Biochemist: The target is a DUF4065 domain-containing protein from Staphylococcus, possibly a single domain of it. Its sequence is: MDIARYILLLKPASPLKLQKLLYICYERFYKKTGTFMFGEKFLAYDYGPVVEDVYNQYRGKREILSINDAKTVYSISDEAVSPITYRLSKVENGEEIKEVVKSTVSEYSDVSAWDMVDITHKEDTAWTHARNEGRNTEITEDIILKAKPTE

The starting binder is a nanobody: QVQLQESGGGLVQAGGSLRLSCAASGTSFRIEYMGWYRQAPGKERELVASITRRGNTYYADSVKGRFTISRDNAKNTVYLQMNSLKPEDTAVYYCAVAIPSAGSSDYPTEYWGQGTQVTVSS

Co-folded model of the target and the binder:
């Protein structure tokens, strides 16, 4: 998933922290724009929201190295552009997506993965609401709209 | 070697109370997450209550207002106070903890207790 790669391009993160960053980006973008940042669904796992495909891709790793797709220089301008950043510039709302991801990664840069799990478990969050419906229940748009922001 | 010691289960009449305890030993790392799960015969194991290191709690709807989770970080112990017990609460109760793996605080190792039987008679 390109959003997960973009997060790792900005800052290395563990699989657990990556999932929490993905969720906060997704929630913020939806509350701001009324549209989803990406099509994958979040499930309310025991340690907070999880995108299952990303979970399976990085399962068992201690640390994920930054996905620096190399600063491959494209000579359209004097600036280097990563393939992920270029692809995001081409999607609808791509610049807003990049700004939400950049601001979120910056905000939580020094927050441990486990403190981010704690943030998702706060009273009246989307995760807490979804857990009331069952184990690993989908965090739906209706749940996000009625929940307090995850922060 | 991390070990979990559960206690406090038993037989109680409906409307009664029990307090479960689970003490973790054999680790010098902070326990980031502690939870109580239960499994009734023929049913899937479910999360009943959890508590994070900073004290944020979660409760399943079926136990809200009746059960209280707490933890003592100095003793590495989690408690479940179960009030107003119902026959539907009859299950084996398991504690679970998440402890950072050696060399990384971001990769938990999960540890599970052996389980303690709670039986609520009508």
């Amino acid at each position: 998933m390109d959003i997960a790669r973009y997060i790792l391009l900005l800052k290395p993160a563990s699989p657990l922290k990556l999932q929490k960053l993905l969720y906060i980006c997704y929630e913020r973008f939806y509350k701001k724009t009324g549209t989803f940042m990406f099509g994958e669904k979040f499930l309310a796992y025991d340690y907070g929201p999880v995108v299952e495909d990303v979970y399976n891709q990085y399962r068992g790793k201690r640390e994920i190295l930054s996905i620096n797709d190399a600063k491959t220089v494209y000579s359209i301008s004097d600036e280097a552009v990563s393939p992920i950043t270029y692809r995001l510039s081409k999607v609808e709302n791509g610049e807003e997506i990049k700004e939400v991801v950049k601001s979120t990664v910056s905000e939580y840069s020094d927050v441990s993965a486990w403190d981010m799990v704690d943030i998702t478990h706060k009273e009246d969050t989307a995760w807490t609401h979804a857990r009331n419906e069952g184990r690993n229940t989908e965090i739906t748009e209706d749940i996000i709209l009625k929940a307090k922001p995850t922060e | 070697q991390v070990q979990l010691q559960e206690s406090g289960g038993g037989l109680v009449q409906a409307g009664g109370s029990l307090r479960l305890s689970c003490a973790a030993s054999g680790t010098s790392f902070r326990i980031e997450y502690m939870g109580w799960y239960r499994q009734a015969p023929g049913k899937e194991r479910e999360l009943v209550a959890s508590i994070t290191r900073r004290g944020n709690t979660y409760y399943a709807d079926s136990v809200k207002g009746r059960f209280t989770i707490s933890r003592d970080n100095a003793k590495n112990t989690v408690y479940l106070q179960m009030n107003s017990l119902k026959p539907e609460d009859t299950a084996v109760y398991y504690c679970a903890v998440a402890i950072p793996s050696a060399g990384s605080s971001d990769y938990p190792t999960e540890y599970w207790g052996q389980g303690t039987q709670v039986t609520v008679s009508s």

Where does it sit?

Structural biologist: On a helical patch of the target containing Trp114, Asp115 and Asp118, and on nearby loops carrying Asp46, Tyr47 and Arg62. Numbering is sequential along each chain, with no antibody scheme. All structures and effects here are computed, by comparing predicted interfaces, rather than measured. Each step makes swaps in the incumbent, the best binder so far.

Biochemist: First come p.Tyr33Phe in CDR1 and p.Tyr107Glu in CDR3. Tyr33 rests on target Tyr47 and Trp114, and Tyr107 on target Pro15, Lys61 and Arg62. Are these likely to make the binder stickier?

Structural biologist: Yes, it is predicted to be much stickier, and becomes the incumbent. Phe33 keeps both aromatic partners. Glu107 leaves Lys61, stays against Pro15 and Arg62, and hydrogen-bonds to the target backbone at Leu16. That bond, and an acid near a basic loop, may explain the gain, though the swaps' contributions cannot be separated.

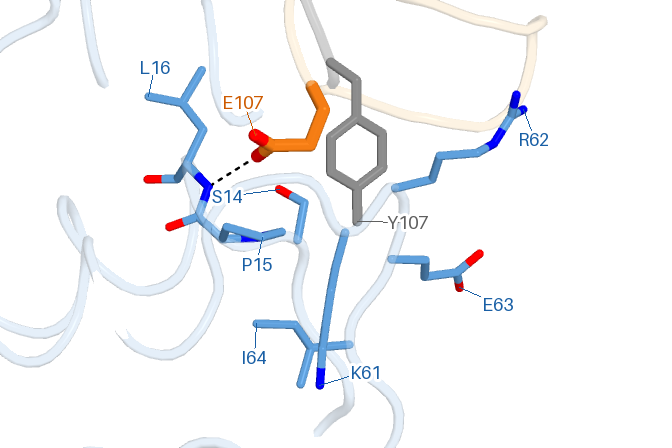
Binder p.Tyr107Glu near target Pro15, Leu16 and Arg62, with the old side chain gray, the new one orange and target residues blue. In every panel, a dashed line is a polar contact in that particular model; the description keeps to bonds found in a majority of the models.

Biochemist: Next, p.Phe33Ile and p.Glu107Tyr alter those same contacts. True or false: the variant is predicted to bind less tightly than the incumbent?

Structural biologist: True, far less tightly, so it is dropped. Ile33 still touches target Tyr47 and Trp114, but Tyr107 lies against target Pro15, Arg59 and Gly60, without the Leu16 bond. Binder Tyr37 and Glu44 also lose polar links to target Asp46 and Arg135. Losing either the ring at 33 or the acid at 107 could be responsible.

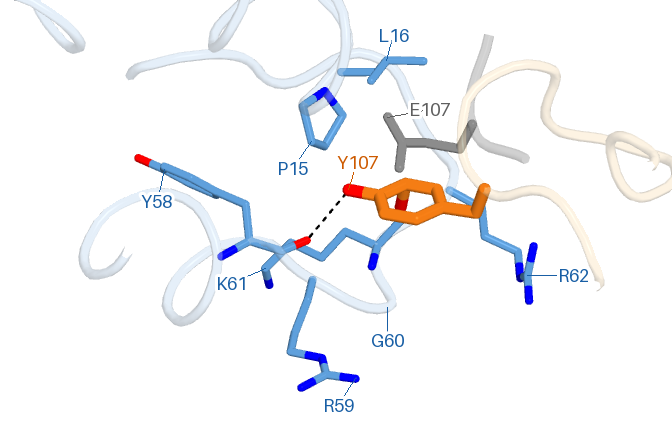
Binder p.Glu107Tyr beside target Pro15, Leu16, Arg59 and Gly60.

Biochemist: What would you expect from p.Phe33Trp with p.Tyr58Phe? Phe33 meets target Tyr47 and Trp114, while Tyr58, in CDR2, leans on target Trp127 and Arg131.

Structural biologist: Expect roughly unchanged binding, so the incumbent stays. Both new rings keep the same partners, although binder Ala98 loses touch with target Tyr47. Apparently position 33 accommodates a larger aromatic, and the hydroxyl at 58 matters little.

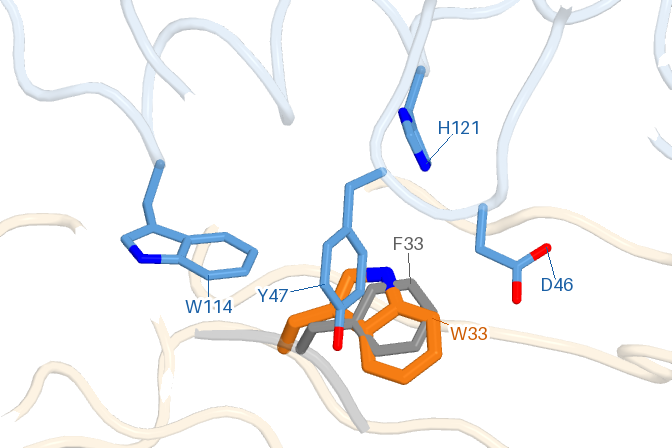
Binder p.Phe33Trp beside target Tyr47 and Trp114.

Biochemist: Predict how p.Glu32Met and p.Asn56Thr affect complex formation. Glu32 lies against target Trp114; Asn56 hydrogen-bonds to target Asp118 and touches His121 and Lys122.

Structural biologist: It is predicted to be about unaffected, and neither swap is kept. Met32 still contacts Trp114, while Thr56 preserves the Asp118 bond and touches His121 and Lys122. A hydroxyl can evidently stand in for the amide here.

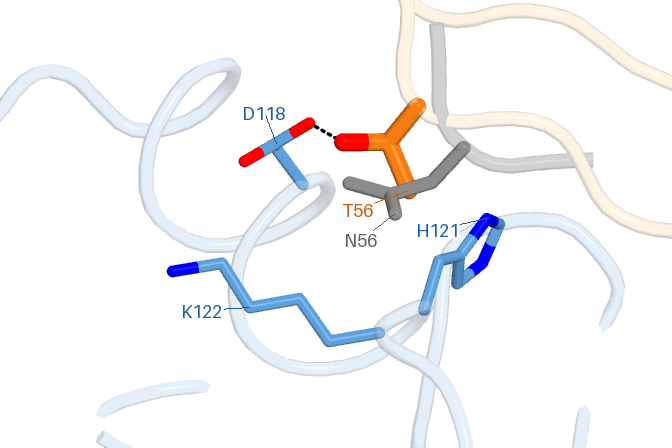
Binder p.Asn56Thr among target Asp118, His121 and Lys122.

Biochemist: Are p.Glu32Thr and p.Thr52Ser harmful or helpful? Glu32 touches target Trp114, and Thr52, in CDR2, bonds to target Asp118 and nestles against His121.

Structural biologist: Very harmful, by prediction, and both are discarded. The variant cannot be placed reliably on the target, so there are no contacts to interpret. A shorter side chain at 32 or the missing methyl at 52 might loosen the fit, but that is conjecture.

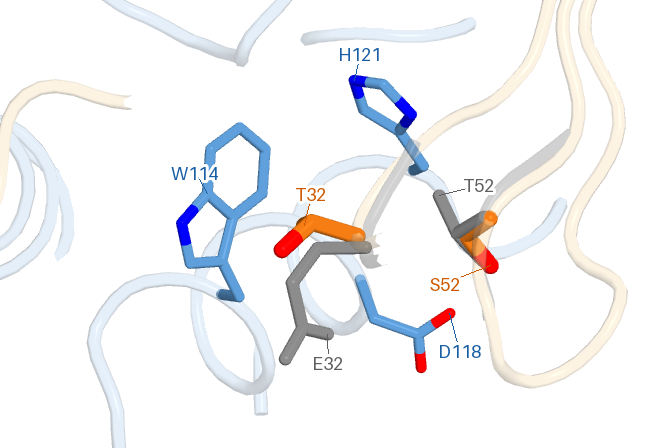
Binder p.Thr52Ser and p.Glu32Thr laid onto the earlier pose, near target Trp114, Asp118 and His121.

Biochemist: Now p.Tyr58Phe with p.Glu107Leu. Tyr58 contacts target Trp127 and Arg131; Glu107 contacts target Pro15, Arg62 and the Leu16 backbone. Likely stickier?

Structural biologist: No, likely less sticky, and the incumbent stands. Phe58 keeps its partners and adds target Thr128, but Leu107 touches only Arg62. Since Phe58 appeared in a neutral pair, suspicion falls on leucine, whose side chain cannot hydrogen-bond.

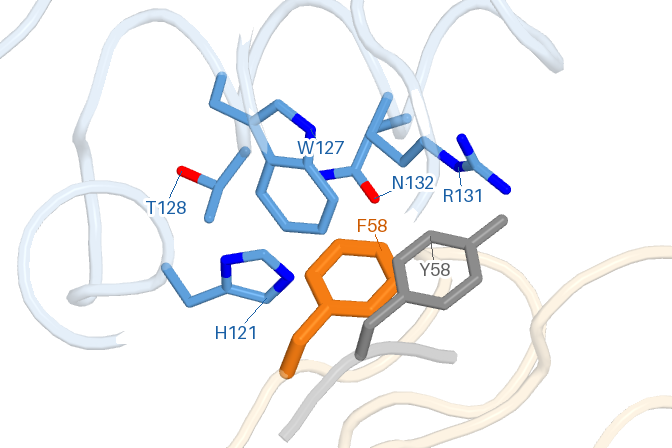
Binder p.Tyr58Phe beside target Trp127, Thr128 and Arg131.

Biochemist: Take p.Glu32His and p.Arg54Gly. Glu32 sits on target Trp114, while Arg54, in CDR2, forms a salt bridge with target Asp115 and brushes Asp118. True or false: predicted binding is less tight?

Structural biologist: True, so neither goes forward. His32 still meets Trp114. Gly54 bonds to Asp118 through its backbone, but the salt bridge disappears. Removing a positive charge from this acidic patch is the likelier cost.

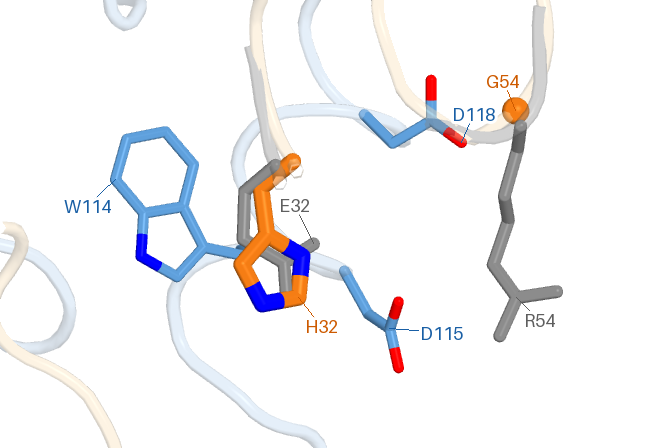
Binder p.Arg54Gly and p.Glu32His near target Trp114, Asp115 and Asp118.

Biochemist: What would you expect from p.Glu32Met with p.Ala98Val? Both old residues touch target Trp114, and Ala98, in CDR3, also touches target Tyr47.

Structural biologist: Expect weaker binding; the incumbent remains. Both new residues contact Trp114, but the binder shifts. Val98 and binder Pro108 lose Tyr47, and binder Asp106 loses its backbone bond to Trp114. Met32 was tolerated in an earlier pair, so branched valine probably crowds a space suited to alanine.

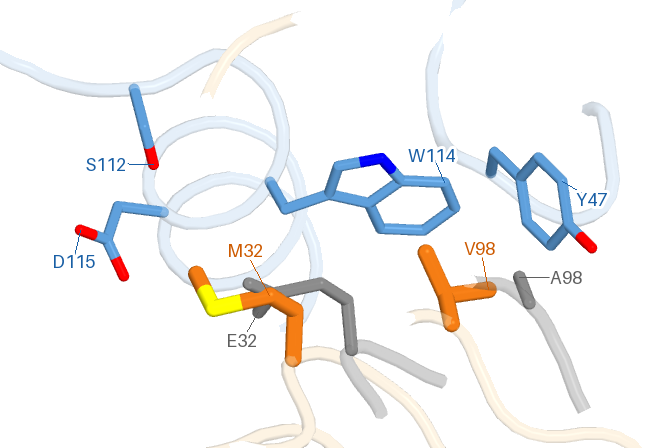
Binder p.Ala98Val and p.Glu32Met near target Tyr47 and Trp114.

Biochemist: Predict the effect of p.Arg54Lys and p.Ser104Gly. Arg54 pairs with target Asp115 and touches Asp118; Ser104, in CDR3, has no lasting target contact.

Structural biologist: Complex formation is predicted to be favored, making this the incumbent. Lys54 keeps the same interactions, and Gly104 has no stable contact either, so the contacts don't explain the gain. Glycine might let the loop settle more comfortably.

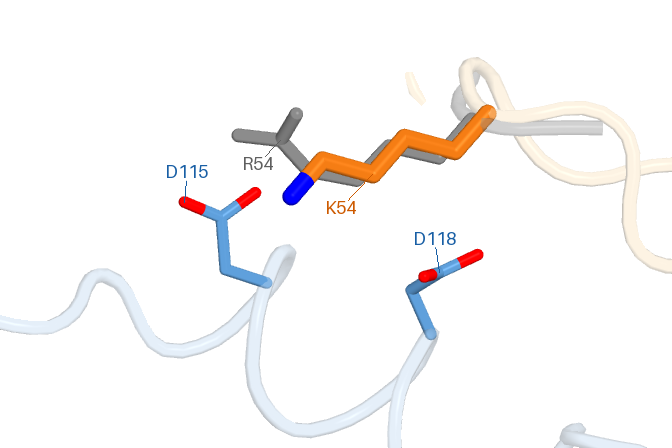
Binder p.Arg54Lys beside target Asp115 and Asp118.

Biochemist: Are p.Lys54Arg and p.Pro108Ala harmful or helpful? Lys54 bridges to target Asp115, and Pro108, in CDR3, rests on target Tyr47 and Trp114.

Structural biologist: Predicted harmful, so they are set aside. Arg54 maintains the bridge, but Ala108 reaches only Trp114. Nearby, binder Glu107 loses target Ser14 and Pro15, and binder Ser105 loses its bond to the target Arg62 backbone. Proline plausibly both covers the aromatics and holds the loop in shape.

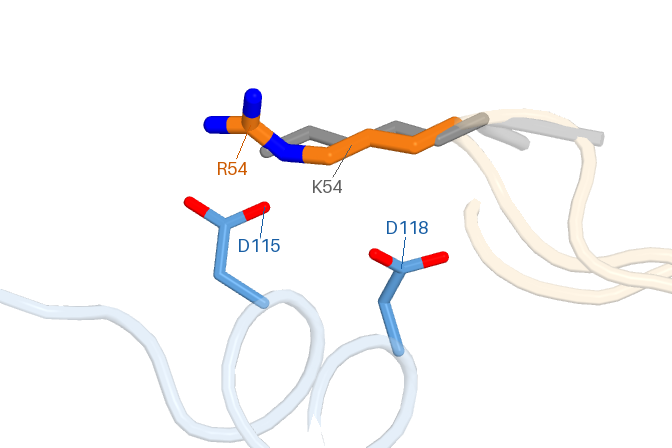
Binder p.Lys54Arg beside target Asp115 and Asp118.

Biochemist: Consider p.Arg53Glu with p.Tyr58Phe. Arg53, in CDR2, also forms a salt bridge with target Asp115, while Tyr58 lies on target Trp127 and Arg131. Likely stickier?

Structural biologist: No, likely less sticky, leaving the incumbent in place. Phe58 again keeps its partners and adds target Thr128, whereas Glu53 makes no persistent contact. The charge reversal probably costs most, replacing attraction to Asp115 with repulsion.

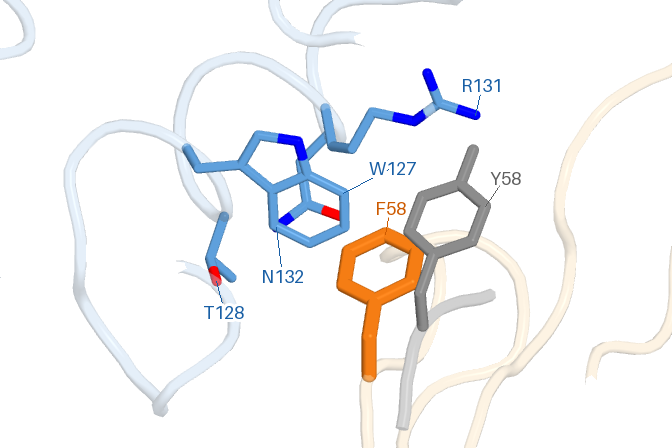
Binder p.Tyr58Phe near target Trp127, Thr128 and Arg131.

Biochemist: Then p.Arg53Asp and p.Pro108Leu, replacing a partner of target Asp115 and one of target Tyr47 and Trp114. True or false: predicted binding is less tight?

Structural biologist: True, far less tight, and the variant is dropped. It adopts a different pose, with Asp53 pairing with target Lys102 and Leu108 meeting target Tyr6, Tyr86 and Lys98. Those contacts probably reflect the original fit being lost, to which either swap could contribute.

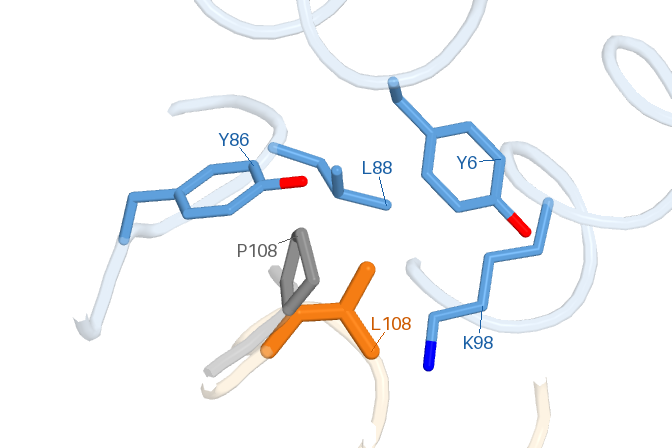
Binder p.Pro108Leu near target Tyr6, Tyr86 and Lys98, with the old binder laid onto the new pose.

Biochemist: What would you expect from p.Lys54Arg with p.Asn56Leu? Lys54 pairs with target Asp115; Asn56 bonds to target Asp118 and touches His121 and Lys122.

Structural biologist: Expect much weaker binding, so the incumbent holds. Arg54 retains the salt bridge, but Leu56 merely presses against Asp118, losing the hydrogen bond along with His121 and Lys122. Covering a carboxylate with hydrocarbon is probably costly.

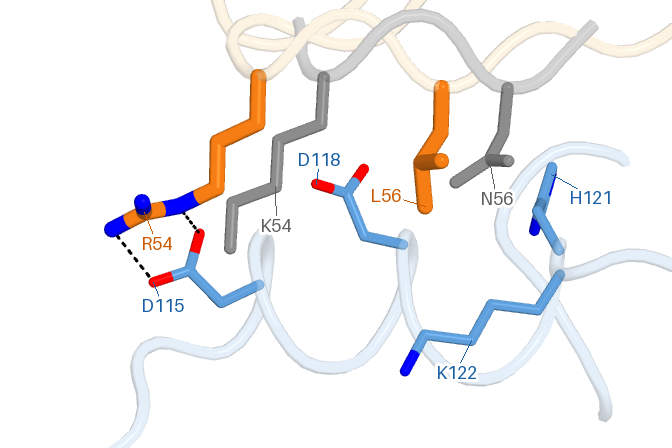
Binder p.Asn56Leu and p.Lys54Arg near target Asp115, Asp118, His121 and Lys122.

Biochemist: Predict the outcome of p.Ala98Lys and p.Pro108Trp. Both old residues sit against target Tyr47 and Trp114.

Structural biologist: Complex formation is predicted to be strongly disfavored, and neither swap is retained. No trustworthy pose emerges. Two bulky side chains may simply overfill the space beside those rings.

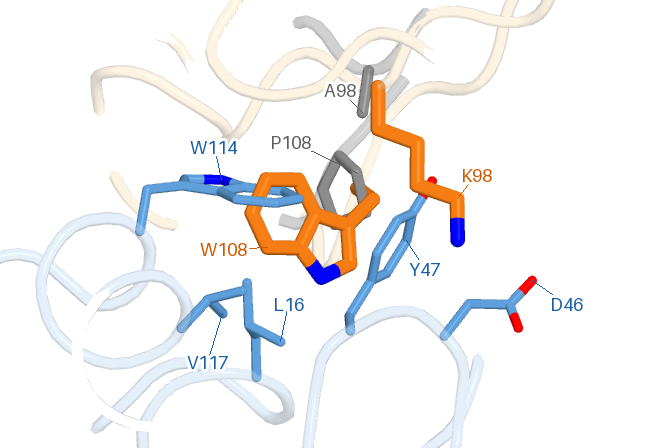
Binder p.Pro108Trp and p.Ala98Lys laid onto the earlier pose, near target Tyr47 and Trp114.

Biochemist: Are p.Lys54Arg and p.Asn56Thr harmful or helpful? Again, Lys54 bridges to target Asp115, and Asn56 engages target Asp118, His121 and Lys122.

Structural biologist: Predicted helpful, and this becomes the incumbent. Arg54 contacts both aspartates, and Thr56 keeps the Asp118 bond and its other partners. Binder Phe33 gains target His121, and binder Asp61 bonds to target Asn132, though other contacts disappear. This differs from the Leu56 variant only at 56, so threonine clearly suits that position better than leucine in these predictions. Its advantage over asparagine is less certain, since it appeared in a neutral pair earlier.

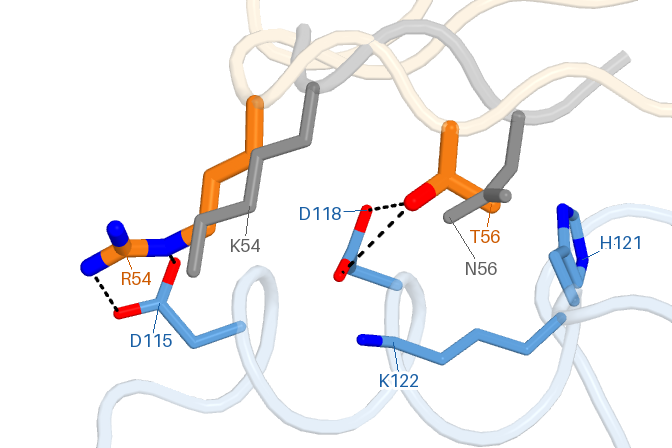
Binder p.Asn56Thr and p.Lys54Arg among target Asp115, Asp118, His121 and Lys122.

Biochemist: Which design is best overall?

Structural biologist: That last one, carrying p.Tyr33Phe, p.Asn56Thr, p.Ser104Gly and p.Tyr107Glu, with position 54 back to arginine. It is predicted to bind far better than the start, with a confidently modelled interface. Its sequence is: QVQLQESGGGLVQAGGSLRLSCAASGTSFRIEFMGWYRQAPGKERELVASITRRGTTYYADSVKGRFTISRDNAKNTVYLQMNSLKPEDTAVYYCAVAIPSAGGSDEPTEYWGQGTQVTVSS

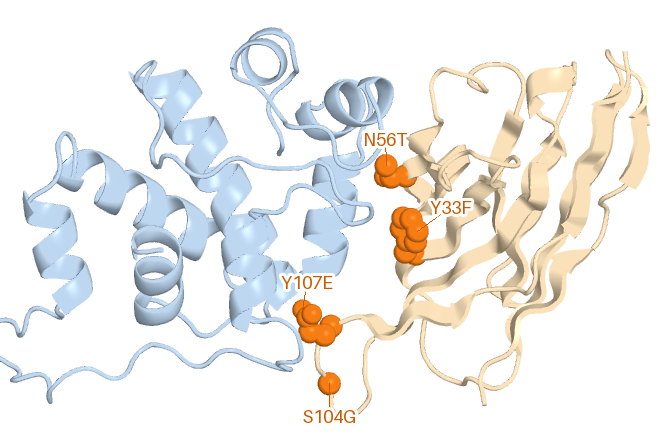
The final complex, with the target pale blue, the binder pale orange and side chains differing from the start as orange spheres.

Biochemist: So what does this target want from a binder?

Structural biologist: Around target Tyr47 and Trp114, the predictions favor an aromatic at binder position 33, a small alanine at 98 and proline at 108. Facing target Asp115, they favor arginine at 53 and arginine or lysine at 54. Target Asp118 suits compact hydrogen-bond donors, with threonine at 52 and threonine or asparagine at 56. Glutamate at 107 reaches the target Leu16 backbone, and a ring at 58 covers target Trp127 and Arg131. Glycine at 104 accompanies a gain without an evident contact.

They disfavor acids at 53, losing the charge at 54, leucine at 56 or 107, added bulk at 98 and replacing Pro108. Because the swaps came in pairs, most of these single-position preferences remain inferences.